The target is a toxin from Pseudomonadota, and the binder is a nanobody lying across a surface built from two kinds of structure. One is a run of helix with acids, an arginine and greasy side chains on its face. The other is a short strand beside it, whose exposed backbone can pair with a binder loop. Everything below comes from computation, not the bench: a structure prediction model posed each complex, and its scoring of the interface is the only basis for saying that a change helped or hurt. Residues are numbered sequentially along each chain, not by an antibody scheme.

Target toxin: MTGERLCILRLTSQAEADLEEIWLYGESEWSAAQADRYVDGLMAVLNLLCDMPGIARERMEFRPLVRIHPSGSHLIIYRMEEGGNLDVLRILGGCQNWRRLLEVLE

Starting nanobody: EVQLVESGGGLVQAGGSLRLSCAASGFTFNIYSMTWYRQAPGKEREWVAAINRNGVTLYADSVKGRFTISRDNSKNTVYLQMNSLKPEDTAVYYCNVLARIGPGTYQSYWGQGTQVTVSS

Folding the sequences together gives this model.
Amino acid sequence: MTGERLCILRLTSQAEADLEEIWLYGESEWSAAQADRYVDGLMAVLNLLCDMPGIARERMEFRPLVRIHPSGSHLIIYRMEEGGNLDVLRILGGCQNWRRLLEVLE
Amino acid sequence: EVQLVESGGGLVQAGGSLRLSCAASGFTFNIYSMTWYRQAPGKEREWVAAINRNGVTLYADSVKGRFTISRDNSKNTVYLQMNSLKPEDTAVYYCNVLARIGPGTYQSYWGQGTQVTVSS
Repeated sequence: MTGERLCILRLTSQAEADLEEIWLYGESEWSAAQADRYVDGLMAVLNLLCDMPGIARERMEFRPLVRIHPSGSHLIIYRMEEGGNLDVLRILGGCQNWRRLLEVLE
Repeated sequence: EVQLVESGGGLVQAGGSLRLSCAASGFTFNIYSMTWYRQAPGKEREWVAAINRNGVTLYADSVKGRFTISRDNSKNTVYLQMNSLKPEDTAVYYCNVLARIGPGTYQSYWGQGTQVTVSS
């Protein structure tokens, strides 16, 4: 009756660093409370992706194949692993040269 | 074992109010953010409101000014006060915690959901 797998969300070291930079930027531009709100919003979106990872299509132009989903001013770059785990590779600003950054993920 | 049990859903006329509760157990409630989500028939699940350990709140644009999330750490319970309800708010409402289980690693836990139906 119960499912065999639970969704496990994994952030790479680079994705964790991305979150830290986002928080620090938000704290410096606004406040700790606003930075918390923004990061909480990102985590809520990550949780939805864990539940419904296919909401964004695979981007066939990259290796490894990745999915890209927006949250606020950022793009969440992720992939599904076997067993249903979600790997978050990067969380990049929409104004960054993210296509070039994705070309070196390997 | 982590358990989240939602209650308080029901049928209400547009303009009415409901208060949802989520009773939590099996984890250290007061250090985690708690989040309400909802899923309407034929639609993808969406986040609605979140509250962190310090009481900082976040709301989806569609519910700002009408919904209020709160927590009572002494009762391990998170609440969603829903006012000025609209037919568009009709959905199953879910409580969630995203628990850290290791470095950069999180496990998502969901309650069973509670149905909210808003008639016009």

In the starting model, the binder's third loop (CDR3) lay along the target strand. Binder Y106 and G104 made backbone hydrogen bonds with target L9 and L11, and binder L98 sat among L9, M43 and N47. The second loop (CDR2) reached target R37 and D40. From the binder's framework, Y37 hydrogen-bonded to N47 and the backbone of A44, while R45 formed a salt bridge with D51. This design was the first lead.

The first candidate carried two CDR3 changes, G104W and Y106H. Binder G104 paired backbone to backbone with target L11, and its backbone also bonded to E16. Y106 paired with L9 and rested its ring against L9, L11 and M43. Engineered into the current lead, the two changes together were predicted to loosen binding greatly, so the lead stayed. The model found no pose it could trust, so no new contacts can be read. A bulky indole in place of glycine may not have fitted, but the pair can't be separated.

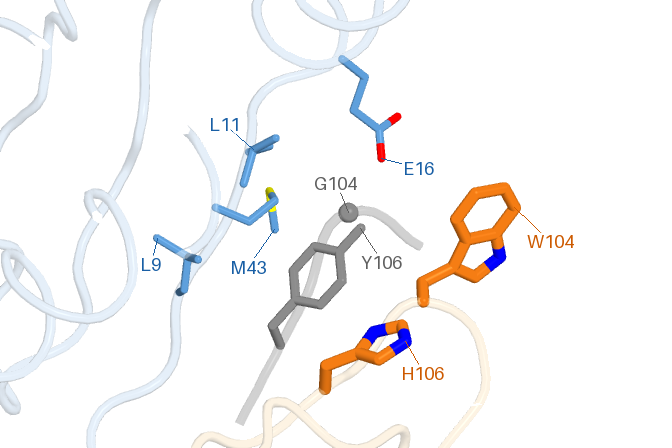
G104W and Y106H laid onto the earlier design's pose, near target L9, L11, E16 and M43, with old side chains gray, new ones orange and target residues blue. Here and below, any dashes link polar atoms that lie close in one sampled model; the text goes by what most predictions agree on, which may be fewer bonds.

Next came T57S in CDR2. The backbone of binder T57 hydrogen-bonded to target R37. The modelled interface after T57S was plausibly less stable, and the lead was kept. S57 had only a faint contact with R37, and binder R45 no longer rested on L48. Serine is smaller than threonine, which may have loosened this edge, though the contacts don't prove it.

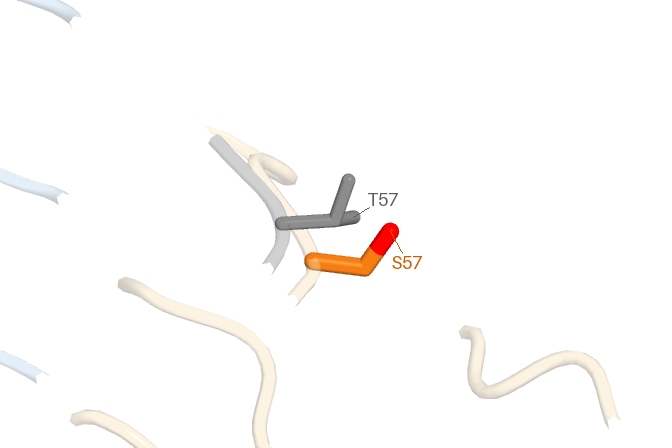
Close-up of T57S, with no target residue close enough to be drawn.

The third candidate joined S33Y in CDR1 to T105W in CDR3. S33 lightly brushed target D40, and T105 did the same with I8, L9 and R10. The predicted consequence of S33Y with T105W was weakened binding, and the lead was unchanged. Yet Y33 hydrogen-bonded to D40 and touched M43, W105 covered I8 and R10, and binder N52 gained a hydrogen bond to D40. Against that, binder V56 lost R37 and L98 lost L9. Perhaps the two large rings disturbed their neighbors, but the model doesn't say which one mattered.

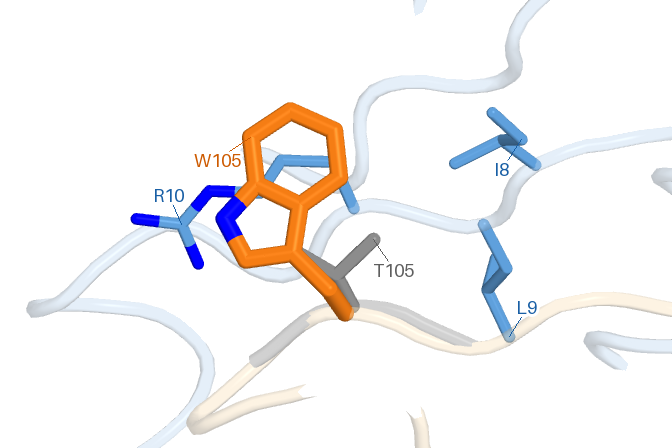
Close-up of T105W, with target I8, L9 and R10.

L58D put an acid in CDR2, where binder L58 had lain against target R37 and D40. The computed binding verdict was steady, about level with the lead, which was not replaced. D58 formed a salt bridge with R37, but Y37, W47 and V56 of the binder lost contacts with N47, A44 and R37. The new charge pairing probably offset those losses.

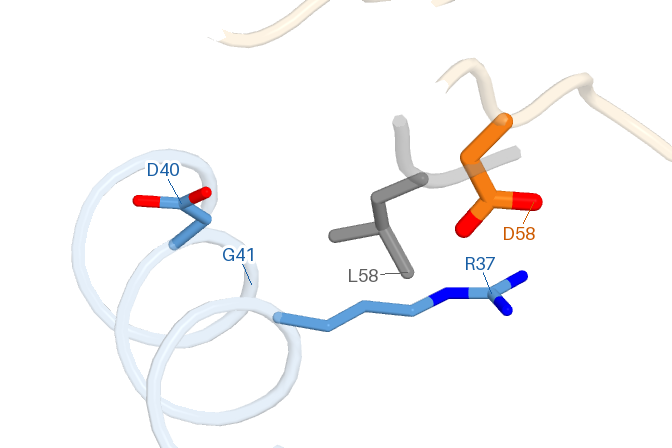
Close-up of L58D, with target R37, D40 and G41.

The next candidate combined S33N with Y106I. S33 had only its light touch on target D40, while Y106 had its backbone pairing with L9 and its ring against L9, L11 and M43. My read on this pair is a probable, and large, loss in predicted affinity; the lead held. No reliable pose emerged. Isoleucine is greasy but lacks tyrosine's aromatic ring and hydroxyl, which may have mattered, though S33N came along too.

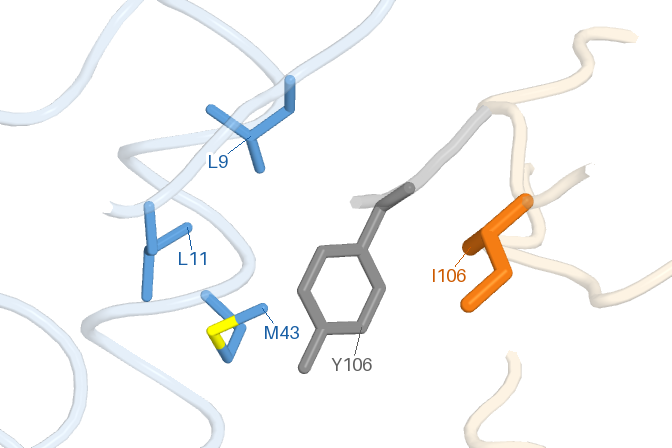
Y106I laid onto the earlier design's pose, with target L9, L11 and M43.

L98R and G104T followed, both in CDR3. L98 sat against target L9, M43 and N47, and G104 made the backbone bonds to L11 and E16. With the target, this double variant was predicted to be strongly affinity-reducing, and the lead remained. Again the model offered no dependable pose. One plausible problem is a charged arginine where a greasy leucine had been, but G104T could equally be to blame.

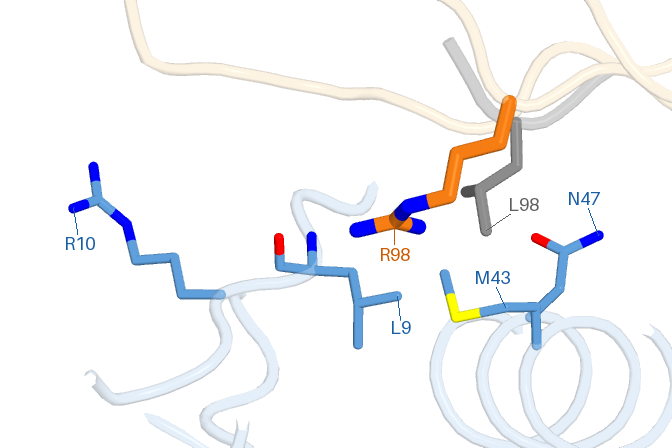
L98R laid onto the earlier design's pose, with target L9, R10, M43 and N47.

Then N52Y in CDR2 was paired with Y106M in CDR3. N52 sat loosely near target D36 and D40; Y106 had the L9 pairing and the contacts with L11 and M43. Engineered into the current lead, the pair was predicted to loosen binding by a wide margin, so nothing was carried forward. The pose was too uncertain to interpret. Methionine is greasy but not aromatic, a possible reason that N52Y leaves unproven.

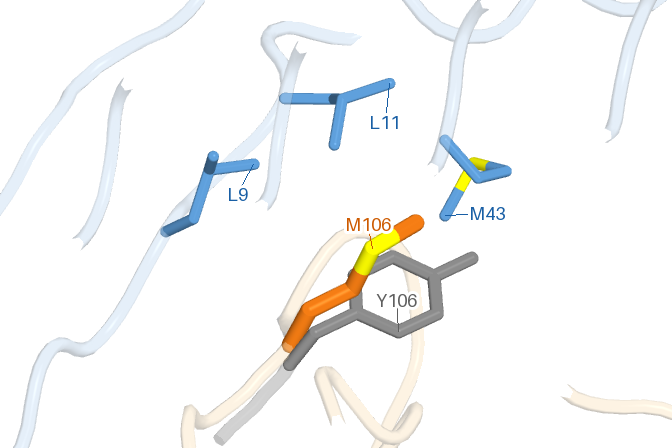
Close-up of Y106M, with target L9, L11 and M43.

G104K came with Q107Y. G104 supplied the backbone bonds to target L11 and E16, and Q107 rested on L6. The modelled interface was plausibly much less stable, and the lead stood. No contacts could be assigned with confidence. Lysine's charge might have suited acidic E16, but its long side chain may have been too large here; Q107Y clouds the reading.

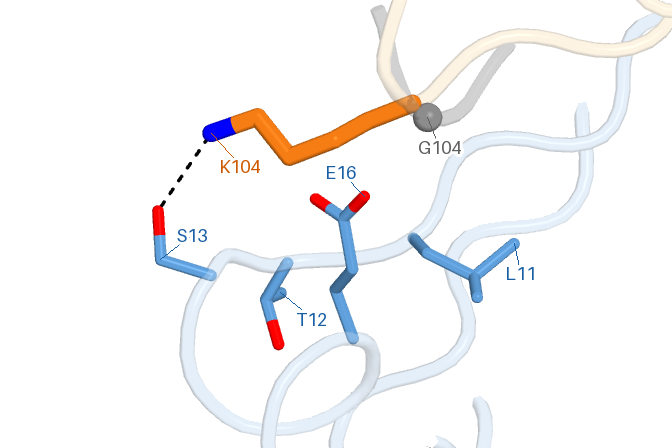
Close-up of G104K, with target L11, T12, S13 and E16.

G104N tested that glycine alone, with the same backbone bonds to target L11 and E16 at stake. The predicted consequence was severely weakened binding, and the lead was kept. The pose was once more unreliable. With no partner change to share the blame, this points to the glycine itself: even a modest side chain seems to be too much.

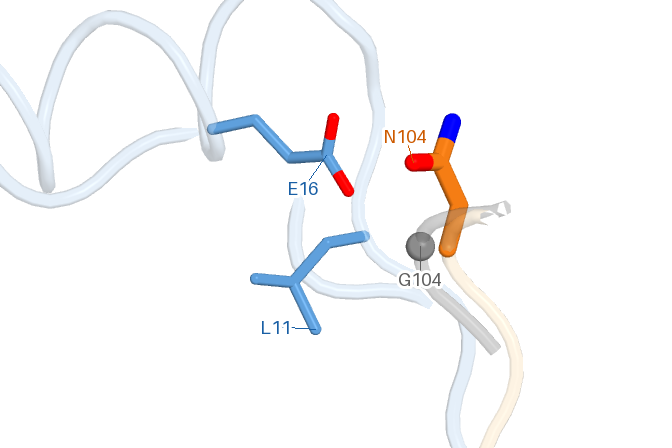
Close-up of G104N, with target L11 and E16.

V56Y enlarged a CDR2 side chain that lay against target R37. The computed binding verdict was worsened, and the lead didn't change. Y56 kept R37 and added A33, but binder Y37 lost its contacts with N47 and L48, and R45 lost L48. The larger ring probably gained less at the edge than was lost near the framework.

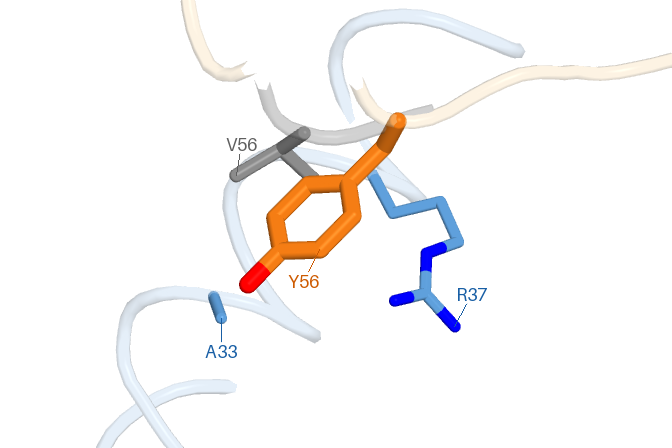
Close-up of V56Y, with target A33 and R37.

V56P was then joined to P103E in CDR3. V56 had its contact with target R37, and P103 came only marginally near E16. My read is a probable loss in predicted affinity, and the lead stayed put. Neither new residue could be placed confidently. E103 would bring a negative charge toward acidic E16, which may be unfavorable, but V56P could also have contributed.

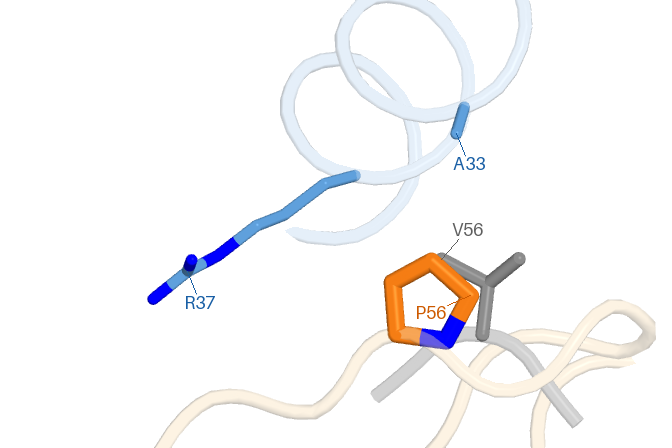
Close-up of V56P, with target A33 and R37.

F29D changed a CDR1 residue with no steady contact with the target. In the modelled complex this was an affinity-enhancing change, and the F29D design became the current lead. D29 itself still touched nothing steadily. Elsewhere, binder Y32 met M43, N52 hydrogen-bonded to D40, and V56 reached D36. The benefit therefore looks indirect, and the contacts don't show how it arose.

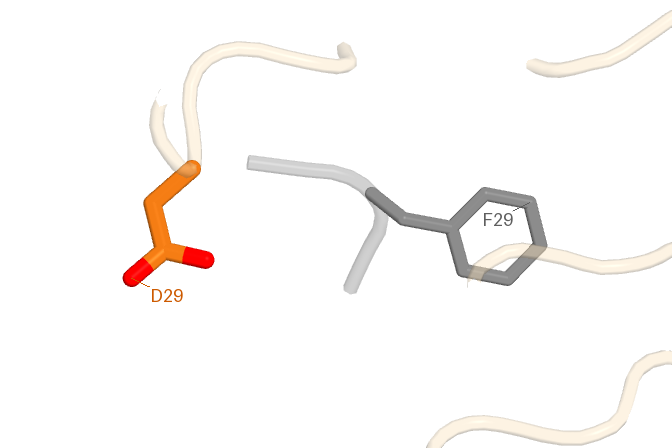
Close-up of F29D, with the old binder laid onto the new pose and no target residue close enough to be drawn.

On this new lead, Y32F removed one hydroxyl from CDR1. Y32 hydrogen-bonded to target D40 and lay against M43. The change was predicted to loosen binding, so F29D alone remained the lead. F32 kept M43 but lost the bond to D40, while the backbone of binder L4 gained one to T2. The missing hydroxyl is the likely reason.

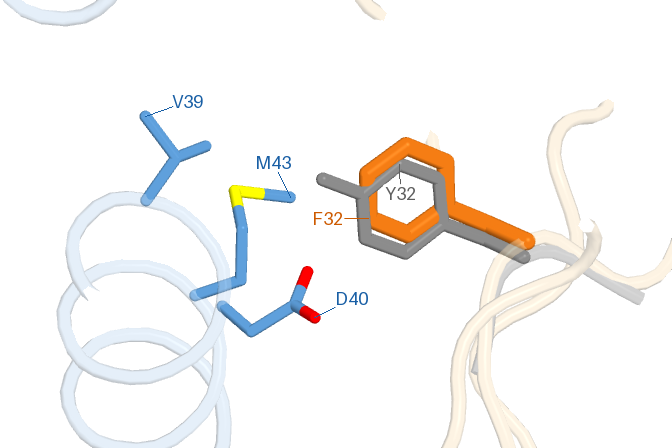
Close-up of Y32F, with target V39, D40 and M43.

Y32N tried a smaller polar group at the same place, where Y32 had its bond to target D40 and its contact with M43. The modelled interface was plausibly less stable, and the lead was retained. N32 held no steady contact with the target. Asparagine is polar but short and not aromatic, so it probably replaced neither half of tyrosine's role.

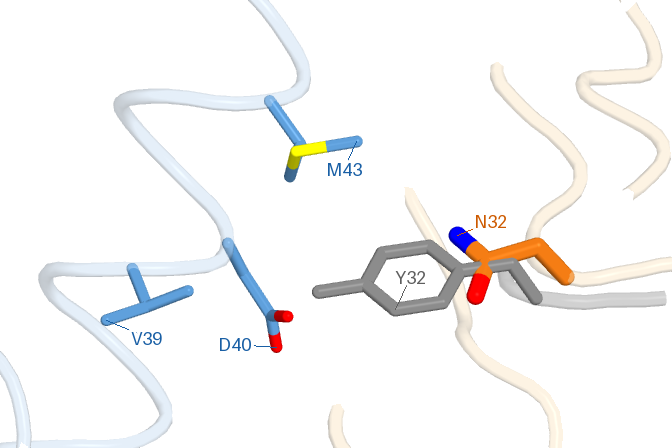
Close-up of Y32N, with target V39, D40 and M43.

L98N revisited CDR3 by itself. In the current lead, L98 made light contact with target L9, M43 and N47. The predicted consequence was much weaker binding, and the lead held. N98 settled against N47, but binder Y37 lost its own hydrogen bond to N47. A polar side chain is probably a poor substitute beside L9 and M43.

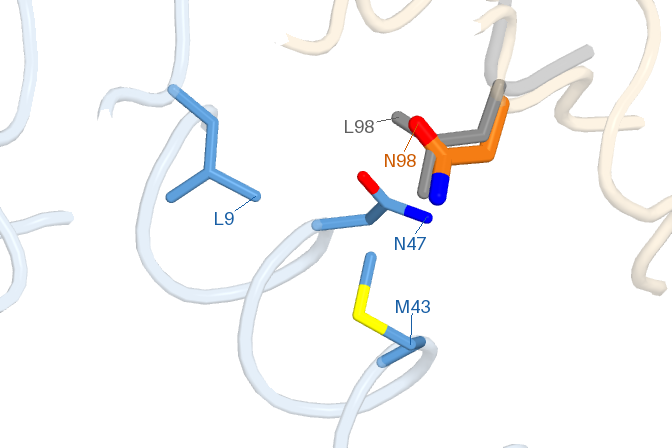
Close-up of L98N, with target L9, M43 and N47.

L98F was combined with I101L. L98 had the same light contacts, and I101 came just within reach of target I8. The computed binding verdict was far worse, leaving the lead in place. F98 touched M43 and N47, but L101 had no steady contact, and Y37 lost its bonds to A44 and N47 and its contact with L48. Phenylalanine's extra bulk may have displaced Y37, though I101L may share the blame.

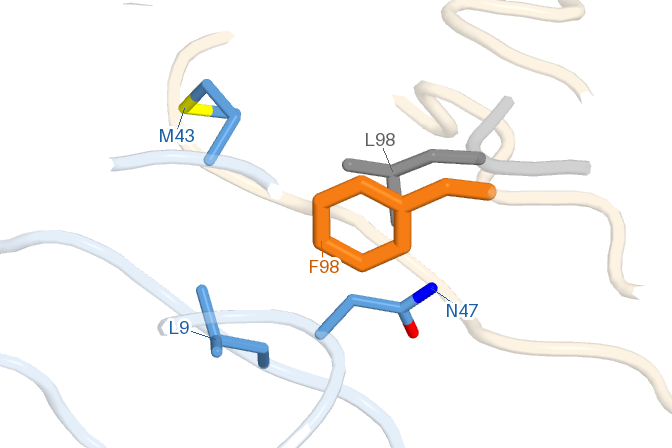
Close-up of L98F, with target L9, M43 and N47.

The last candidate brought back T57S, now with N96S in CDR3. The backbone of T57 bonded to target R37, and N96 hydrogen-bonded to N47. My read is a probable gain in predicted affinity, and this design became the lead. S57 and S96 kept those bonds, while L58 gained contact with R37, and L98 and W110 with N47. T57S had scored worse alone in the original design, so the gain may depend on N96S, on the F29D background or on both.

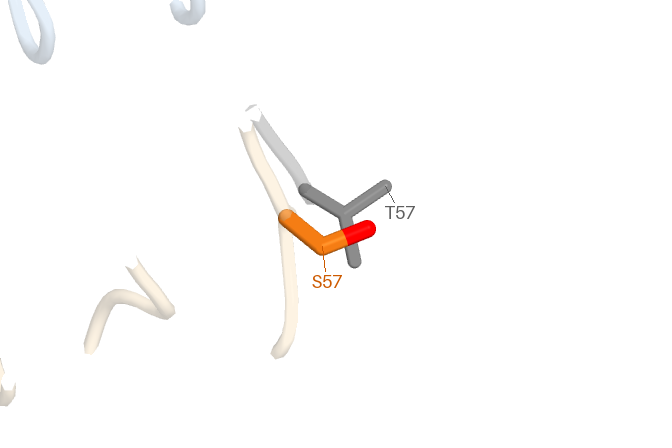
Close-up of T57S in the candidate that also carried N96S, with no target residue close enough to be drawn.

The overall best design therefore carries F29D, T57S and N96S. It was predicted to be far better than the start, with moderate confidence in its interface.

Final nanobody: EVQLVESGGGLVQAGGSLRLSCAASGFTDNIYSMTWYRQAPGKEREWVAAINRNGVSLYADSVKGRFTISRDNSKNTVYLQMNSLKPEDTAVYYCSVLARIGPGTYQSYWGQGTQVTVSS

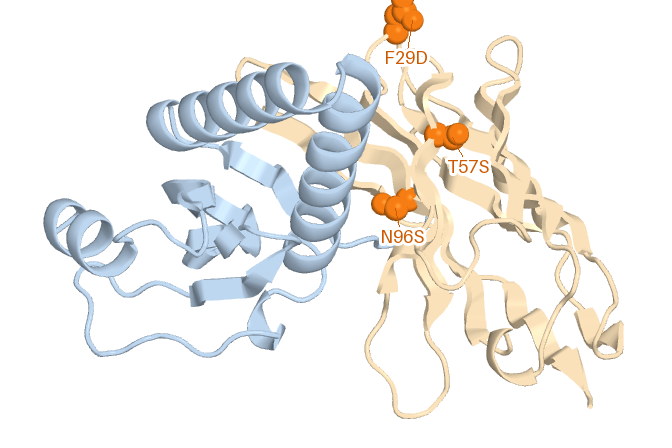
The whole final complex, with the target pale blue, the binder pale orange and the side chains that differ from the start shown as orange spheres.

For this target, the predictions favor a CDR3 that pairs with the strand at L9 and L11. Position 104 should stay glycine: every replacement fared far worse, and asparagine did so alone. Position 106 seems to want tyrosine, since histidine, isoleucine and methionine all failed, though always with a partner change. Position 98 favors a mid-sized greasy leucine; asparagine failed alone, and arginine and phenylalanine failed in company.

Along the helix, position 32 wants an aromatic ring with a hydroxyl, to reach both M43 and D40. Position 58 tolerates either leucine or an acid facing R37. At position 56, the predictions give no reason to replace valine. Small serines at 57 and 96 work together in the final background, but neither is proven alone there. Framework Y37, R45 and W47 kept contacts in the final model and were never varied, so preserving them is sensible but untested. Above all, avoid bulk at 104 and polar groups at 98, and remember that a new contact can cost more than it brings.